# An antibody Fv against the mRNA interferase HigB

The target is HigB, an mRNA interferase from Halomonas ilicicola. The site is mostly helical, running from Ile6 to Arg31, with a strand residue, Ile3, and a loop residue, Lys61, alongside.

Target sequence: MRIIAIKNLRDFWNTHPDAKAPLEAWVEEARHATWKDAHDIKAKYRNASPVGNKRVVFNIKGNDYRLIVAIAYRFGAVYIKFIGTHKEYDKVDAATVEME

Starting Fv: VH: EVQLVESGGGLVQPGGSLRLSCAASGFTISEYYMHWVRQAPGKGLEWVAYIHLYLETISYADSVKGRFTISADTSKNTAYLQMNSLRAEDTAVYYCARKLGRSPYGAGMGYWGQGTLVTVSS VL: DIQMTQSPSSLSASVGDRVTITCRASQSIDNQLAWYQQKPGKAPKLLIYSASSLQSGVPSRFSGSRSGTDFTLTISSLQPEDFATYYCQQSFGNRYTFGQGTKVEIK

The predicted pose of the binder on its target:
């Protein structure tokens, strides 16, 4: 998958150093993946939560962080929509949150 | 076969500038963390900087921040260290190193060049 | 920056001895620690990554372990080729640091 707005992950781990390695692991997996639907994602990320508007919520470093992406499966693209602590995630609507 | 070859070391006066090169072969430089690590004569290892072109991230040690610039050129598969405002304490062997793999959990530097000597002396 | 306090700074040992070198991090670094061996006039060689994972081609007498912020390199039976300087290195976050090194010398 082509990852759009990867800068947002880098900016986040610059201030959350314990998130760096887990987010880089996600980036490495996603950039080499060819996800066709949510089933392909859940084969690797069993705790990933598909939500409305072709979005998926990932758990990063166990329960510490949440990553929300929008996926254009047809175009093989993944858009970073949110990265934050679970506390910050509880304050957003996963289906509609925007970043950048 | 992964190979790293440093060049551009030499004798320079305090306040001078020097550019080091790290020519890489056997891998695509944009896929990995590339590091500079230095060692003053008779001293321990000191991390200097890293770059990752795909992740668009650069970092410097405080001792060199504002004076040194790390860069890389994918067309030449080469990393660079531009060293400005050089000081006597910058005298060291400078190693280029690559992270062991693309996995973030294998953060060790698995591949090293032979180093290039930089001497800053009046 | 994260301080890596490496101990001892030097040690003398005989062939066959069990050698233990420690590094303490000034904060949690998870398992983001590597161990290197360096011989005079040569580049460092990676021994251990991720605190306890043995690098390919490294003899099994080398092992790494972690307890909280304390990290240990162990050589179970010292060999003549193991007389060198050893460094730990943390890679947590954006700024890396080495320990000051441990020189292992023949007794």
């Amino acid at each position: 998958m082509r990852i759009i707005a990867i800068k947002n992950l880098r900016d986040f781990w610059n201030t959350h150093p314990d998130a760096k390695a887990p987010l880089e692991a996600w980036v490495e997996e996603a950039r080499h993946a060819t996800w066709k639907d949510a089933h392909d994602i859940k084969a690797k990320y069993r705790n990933a939560s598909p939500v409305g508007n072709k979005r998926v919520v990932f758990n990063i470093k166990g329960n510490d962080y949440r990553l929300i992406v929008a996926i254009a499966y047809r175009f093989g693209a993944v858009y970073i929509k949110f990265i934050g602590t679970h506390k910050e995630y509880d304050k957003v609507d996963a289906a509609t949150v925007e970043m950048e | 076969e992964v190979q790293l070859v440093e060049s551009g070391g030499g004798l320079v006066q305090p306040g001078g500038s020097l550019r080091l090169s790290c020519a890489a072969s056997g891998f695509t430089i944009s896929e990995y963390y590339m590091h500079w690590v230095r060692q003053a004569p008779g001293k321990g290892l000191e991390w200097v900087a890293y770059i990752h072109l795909y992740l668009e991230t650069i970092s410097y040690a405080d001792s060199v921040k504002g004076r040194f610039t790390i860069s890389a050129d994918t067309s030449k598969n080469t990393a660079y260290l531009q060293m400005n405002s050089l000081r006597a304490e910058d005298t060291a062997v400078y190693y280029c190193a690559r992270k062991l793999g693309r996995s973030p959990y294998g953060a060790g530097m698995g591949y090293w060049g032979q180093g290039t000597l930089v001497t800053v002396s009046s | 920056d994260i301080q890596m306090t490496q101990s001892p700074s030097s040690l003398s040992a005989s062939v066959g001895d069990r050698v233990t070198i420690t590094c303490r991090a000034s904060q949690s670094i998870d398992n983001q620690l590597a161990w290197y061996q360096q011989k005079p006039g040569k580049a460092p060689k990676l021994l251990i990554y991720s605190a306890s994972s043995l690098q390919s081609g490294v003899p099994s007498r080398f092992s790494g372990s972690r307890s909280g912020t304390d990290f240990t390199l162990t050589i179970s039976s010292l060999q003549p080729e193991d007389f060198a300087t050893y460094y730990c290195q943390q890679s947590f976050g954006n700024r890396y640091t080495f320990g000051q090194g441990t020189k292992v010398e023949i007794k």

Numbering is sequential along each chain, and antibody residues are marked heavy-chain or light-chain. All structures and effects on binding are computed, and none has been tested experimentally. Each candidate is built on and compared with the incumbent, the best design so far.

## The edges of the site

The first candidate has glutamate in place of light-chain Asp30, which forms a salt bridge with the target's Lys61. The substitution raises predicted affinity and is carried forward. Glutamate keeps the bridge, although it lies near the like charge of the target's Asp18. Its extra methylene may let it meet the lysine more comfortably.

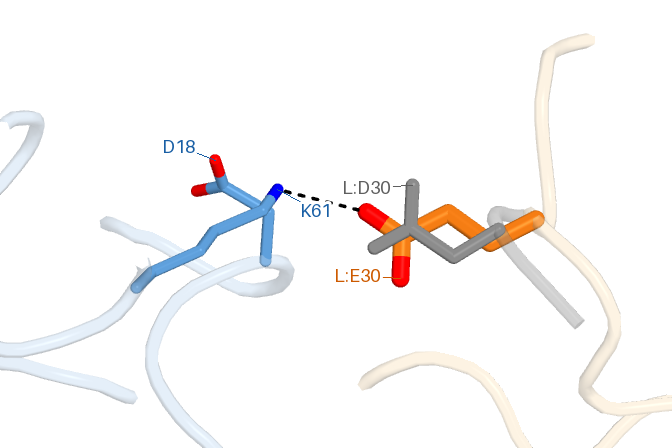
Glutamate in place of light-chain Asp30, with the old side chain gray, the new one orange and the target's Asp18 and Lys61 blue. Each close-up shows one of several predicted models, with close polar atoms joined by dashes; the text counts only contacts that most of the models share.

Next comes alanine in place of heavy-chain Thr57, which rests against the target's Arg10. Modeled binding is essentially unaltered, so the incumbent stays. Alanine still touches Arg10, suggesting that threonine's hydroxyl and methyl add little.

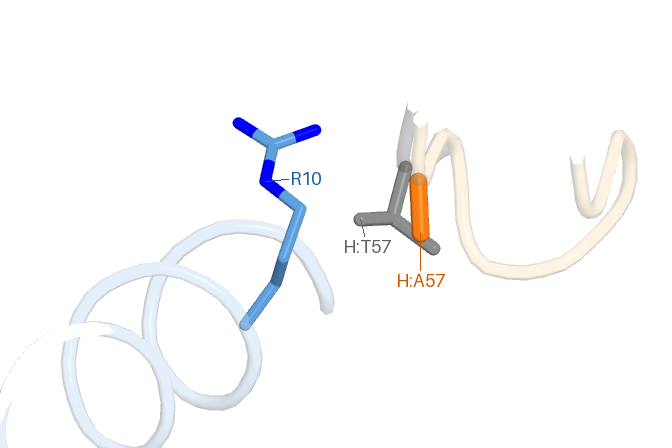
Alanine in place of heavy-chain Thr57, beside the target's Arg10.

Alanine in place of heavy-chain Thr57 returns, now with leucine in place of heavy-chain Gly106, which has no lasting contact with the target. Predicted binding surpasses that of the incumbent, and both substitutions are kept. Alanine again meets Arg10, while leucine makes no consistent contact, so the contacts do not explain the gain. Since alanine alone is neutral, leucine probably matters, by itself or in combination, perhaps by stiffening CDR-H3.

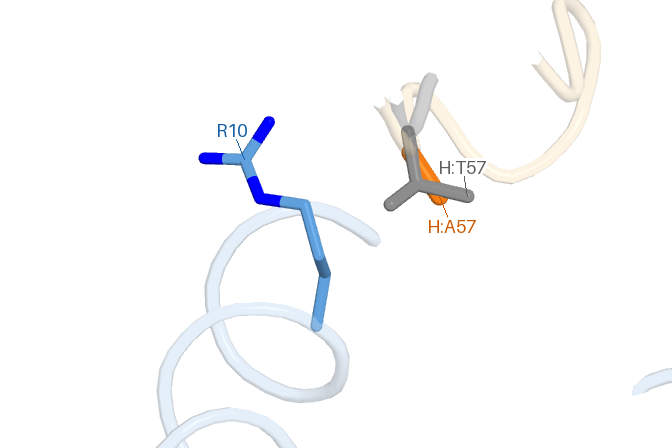
Alanine in place of heavy-chain Thr57, with the target's Arg10.

## The helical face around Ala21 and Glu24

One candidate pairs aspartate in place of heavy-chain Tyr33 with tyrosine in place of light-chain Phe92. The original tyrosine packs against and hydrogen-bonds to the target's Glu24, and the phenylalanine covers its Pro17 and Asp18. Given both, the Fv is predicted to bind worse. Aspartate loses touch with Glu24, whereas the new tyrosine keeps the packing and adds a hydrogen bond to the Asp18 backbone. The lost Glu24 contact is the likelier cause, though neither substitution is tried alone.

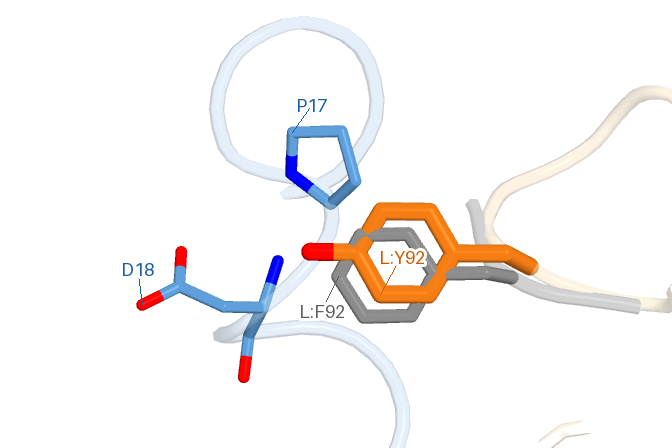
Tyrosine in place of light-chain Phe92, by the target's Pro17 and Asp18.

Isoleucine then goes in place of heavy-chain Pro104, which sits against the target's Ala21, Glu24 and Ala25. This lowers predicted affinity sharply. Isoleucine misses Ala25, and heavy-chain Arg102 stops packing against the target's Glu28. Proline's compact ring probably both fits the shallow alanine surface and holds the loop in shape.

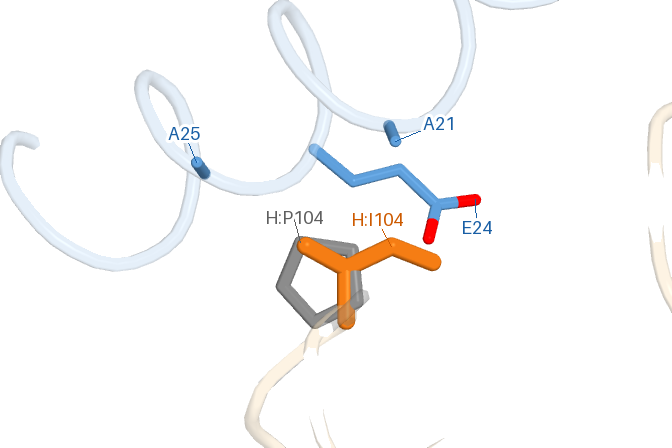
Isoleucine in place of heavy-chain Pro104, facing the target's Ala21, Glu24 and Ala25.

The next substitution is phenylalanine in place of light-chain Gln32, which only grazes the target's Ala21. Modeled binding is enhanced, and this becomes the incumbent. The ring lies against Ala21, plausibly covering its methyl group better than a polar amide can. Elsewhere, light-chain Asn94 gains packing with the target's Asn14, and heavy-chain Tyr105 gives up the target's Ala25.

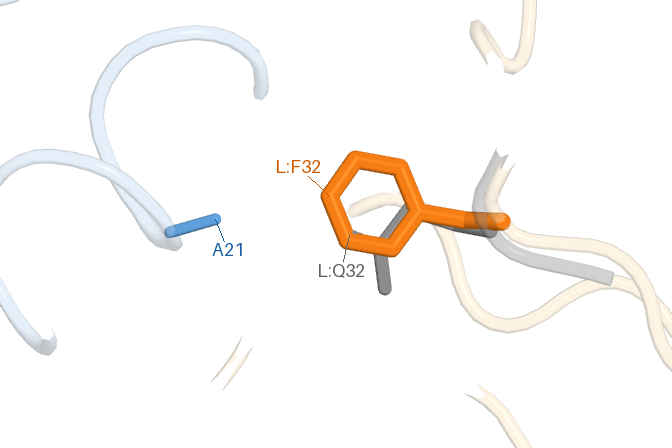
Phenylalanine in place of light-chain Gln32, next to the target's Ala21.

## Around Lys20 and Arg10

Arginine is tried in place of heavy-chain Tyr50, a hydrogen-bond partner of the target's Lys20. Predicted binding trails that of the incumbent. Arginine brings positive charge close to the lysine, and light-chain Gly93 loses its backbone hydrogen bond to Lys20. Repulsion is a likely reason.

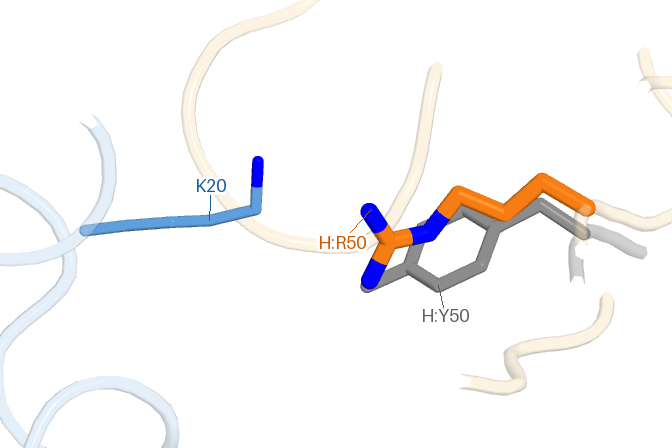
Arginine in place of heavy-chain Tyr50, near the target's Lys20.

Another candidate has glycine in place of light-chain Ser91, which makes no regular contact with the target. This Fv is expected to bind no differently, and the incumbent stands. Glycine makes no contact either, and the loop apparently tolerates the missing side chain.

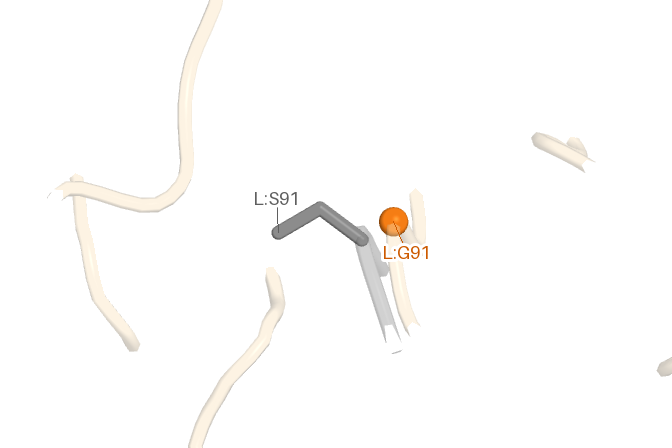
Glycine in place of light-chain Ser91, with no target residue close enough to draw.

Aspartate in place of heavy-chain Tyr50, the partner of Lys20, is combined with glutamine in place of heavy-chain Glu56, which has a salt bridge and a backbone hydrogen bond with the target's Arg10. The pair leaves predicted affinity about unchanged and is not adopted. Aspartate does not engage Lys20, and glutamine keeps only the backbone bond. Both lost interactions may be dispensable, or offset as heavy-chain Leu55 gains a backbone bond with Arg10 and packing with the target's Val27.

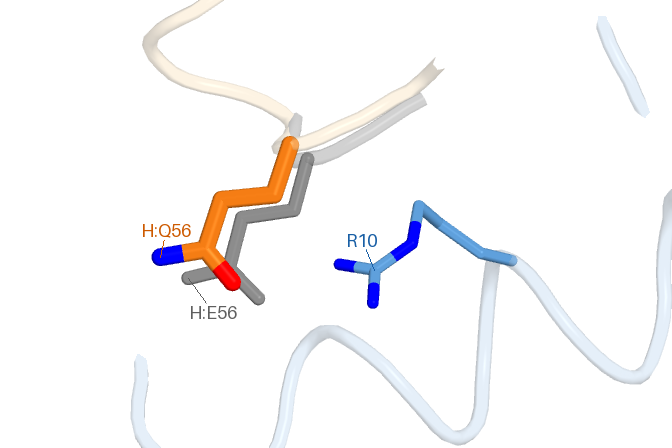
Glutamine in place of heavy-chain Glu56, beside the target's Arg10.

The following candidate has tryptophan in place of heavy-chain Tyr33, at the target's Glu24, and methionine in place of light-chain Asn94, which packs against and hydrogen-bonds to the target's Asn14. Modeled binding is reduced. Tryptophan keeps both kinds of contact with Glu24 and also presses on Lys20, while methionine retains only packing. Lys20 loses its hydrogen bonds to heavy-chain Tyr50 and light-chain Gly93. Crowding by the larger ring, the lost Asn14 bond or both could outweigh new packing by CDR-H2.

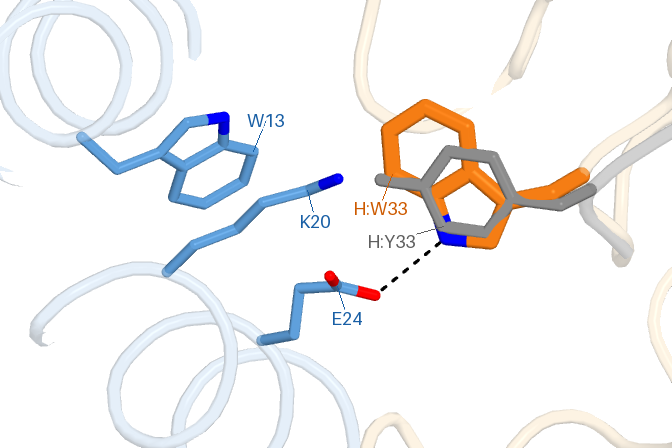
Tryptophan in place of heavy-chain Tyr33, among the target's Trp13, Lys20 and Glu24.

## Nonpolar patches and the Lys61 loop

Glycine goes in place of light-chain Phe32, the ring against the target's Ala21. Predicted binding falls far behind that of the incumbent. Glycine leaves no contact, which, together with the earlier gain over glutamine, suggests that nonpolar coverage here matters greatly.

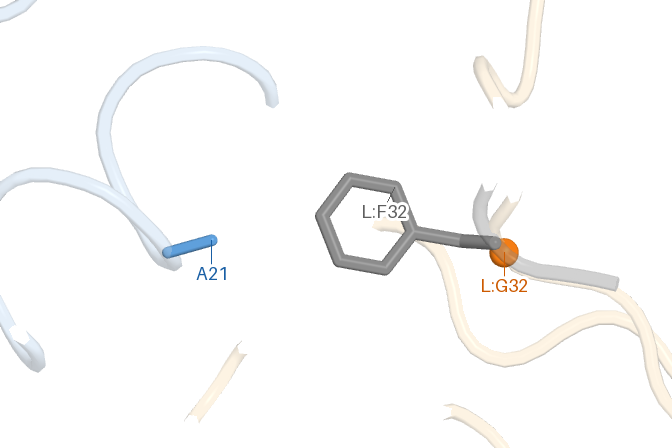
Glycine in place of light-chain Phe32, opposite the target's Ala21.

Methionine is next, in place of heavy-chain Leu55, which nestles against the target's Trp13 and Glu24. The Fv is predicted to bind about as well, so leucine stays. Methionine keeps those contacts and reaches the target's Val27, though the cost of ordering a more flexible side chain may cancel any benefit.

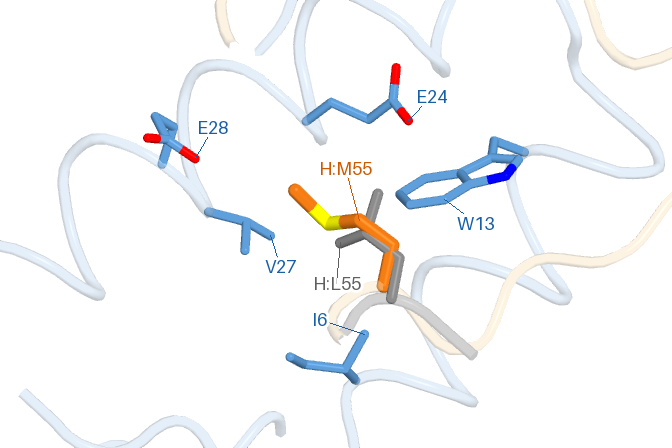
Methionine in place of heavy-chain Leu55, with the target's Ile6, Trp13, Glu24, Val27 and Glu28.

A further candidate has threonine in place of heavy-chain Leu100, which has no persistent target contact, and serine in place of light-chain Glu30, the salt-bridge partner of the target's Lys61. Together they lower predicted affinity. Neither new residue holds the target, and heavy-chain Arg102 loses its packing with the target's Glu28. The missing bridge is a plausible cause, but a shift in CDR-H3 could contribute.

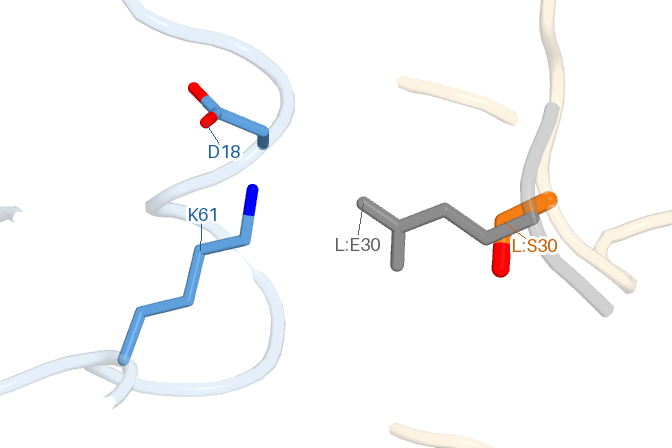
Serine in place of light-chain Glu30, with the target's Asp18 and Lys61.

Arginine is put in place of heavy-chain Tyr105, which lies against the target's Ala21. Modeled binding is weakened. Arginine finds no stable contact, probably because a flexible, charged side chain suits this nonpolar patch poorly.

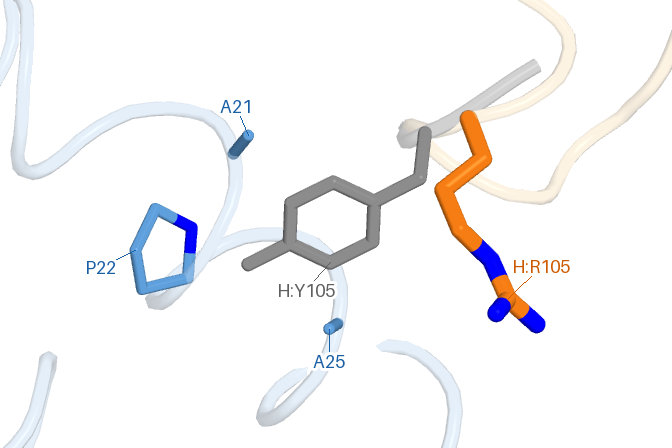
Arginine in place of heavy-chain Tyr105, by the target's Ala21, Pro22 and Ala25.

Lysine in place of heavy-chain Tyr50 comes with proline in place of light-chain Phe32, changing partners of the target's Lys20 and Ala21 respectively. Predicted binding trails the incumbent's by a wide margin. The complex cannot be modeled reliably, so its contacts are unknown. Charge repulsion and loss of the aromatic ring would each fit earlier results, but their shares cannot be separated.

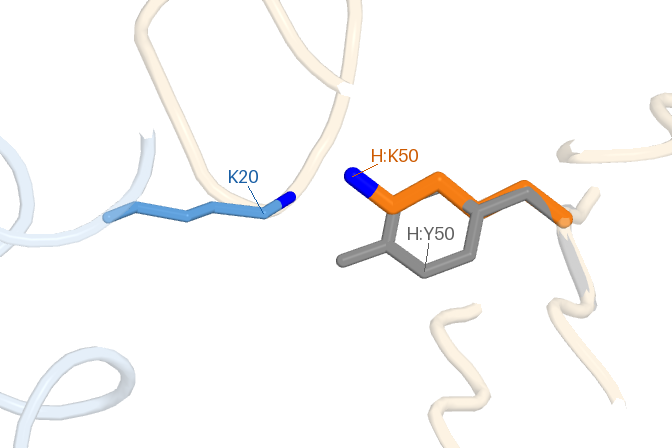
Lysine in place of heavy-chain Tyr50, laid onto the earlier design's pose beside the target's Lys20.

Glycine is then tried in place of heavy-chain Tyr105, again removing a ring that meets the target's Ala21. The Fv is expected to bind worse. Like arginine, glycine makes no dependable contact, so the shared problem seems to be the loss of tyrosine's packing rather than charge alone.

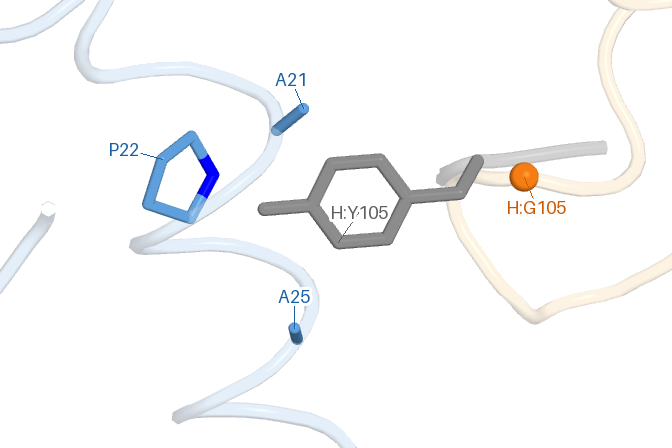
Glycine in place of heavy-chain Tyr105, with the target's Ala21, Pro22 and Ala25.

## CDR-H2 at Trp13 and Arg10

Valine goes in place of heavy-chain Leu55, the contact for the target's Trp13 and Glu24. This lowers predicted affinity. Valine keeps Trp13 and picks up the target's Ile6, but misses Glu24. Leucine and methionine both span Trp13 and Glu24, so reach appears to matter.

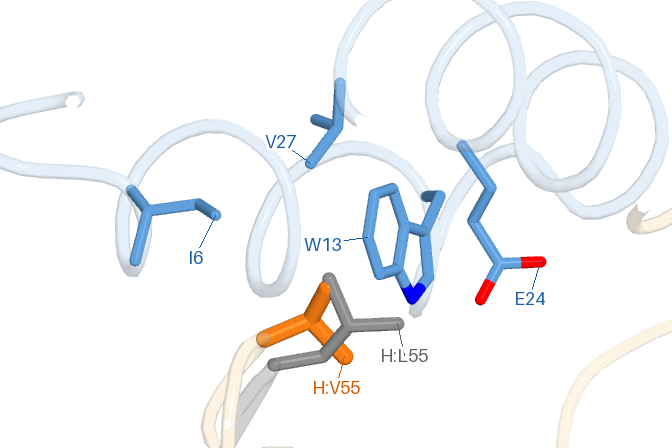
Valine in place of heavy-chain Leu55, among the target's Ile6, Trp13, Glu24 and Val27.

Serine in place of heavy-chain Tyr50 is paired with valine in place of heavy-chain Glu56, again altering the partners of the target's Lys20 and Arg10. Modeled binding is essentially unaltered, and the incumbent remains. Serine does not engage Lys20, valine keeps the backbone hydrogen bond without the salt bridge, and heavy-chain Leu55 again gains the target's Val27. A backbone bond needs no particular side chain, which may explain the tolerance.

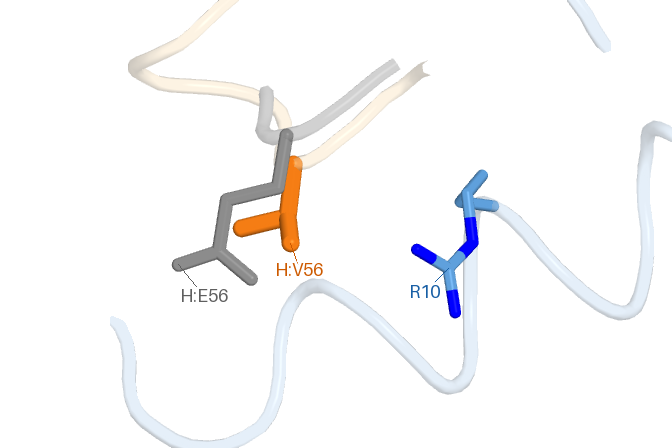
Valine in place of heavy-chain Glu56, next to the target's Arg10.

## What this surface asks of a binder

The best design carries light-chain Glu30 and Phe32 with heavy-chain Ala57 and Leu106. It is predicted to bind far better than the starting Fv, with a confidently modeled interface.

Its sequence: VH: EVQLVESGGGLVQPGGSLRLSCAASGFTISEYYMHWVRQAPGKGLEWVAYIHLYLEAISYADSVKGRFTISADTSKNTAYLQMNSLRAEDTAVYYCARKLGRSPYLAGMGYWGQGTLVTVSS VL: DIQMTQSPSSLSASVGDRVTITCRASQSIENFLAWYQQKPGKAPKLLIYSASSLQSGVPSRFSGSRSGTDFTLTISSLQPEDFATYYCQQSFGNRYTFGQGTKVEIK

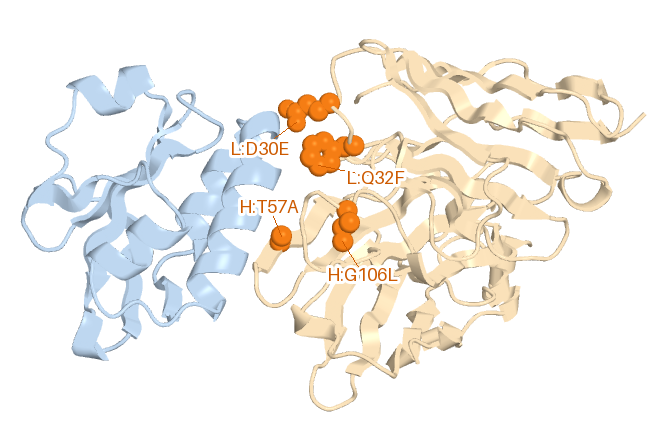
The whole final complex, with the target pale blue, the Fv pale orange and side chains that differ from the start as orange spheres.

The predictions favor close nonpolar coverage of the target's Ala21, through the aromatic rings of light-chain Phe32 and heavy-chain Tyr105 and the compact heavy-chain Pro104. They also favor a long hydrophobic side chain, leucine or methionine, at heavy-chain position 55 against the target's Trp13, and glutamate at light-chain position 30 for its Lys61.

Heavy-chain Tyr33 at the target's Glu24 and light-chain Asn94 at its Asn14 seem worth keeping, as does heavy-chain Leu106, though all are judged only in paired substitutions. The salt bridges from heavy-chain Glu31 to the target's Arg31 and from heavy-chain Arg102 to its Glu28 are present at both start and finish, but are never probed directly.

Heavy-chain positions 50, 56 and 57 and light-chain position 91 look more permissive. The predictions argue against positive charge at heavy-chain position 50 beside the target's Lys20, against shortening heavy-chain Leu55, and above all against giving up heavy-chain Pro104 or light-chain Phe32.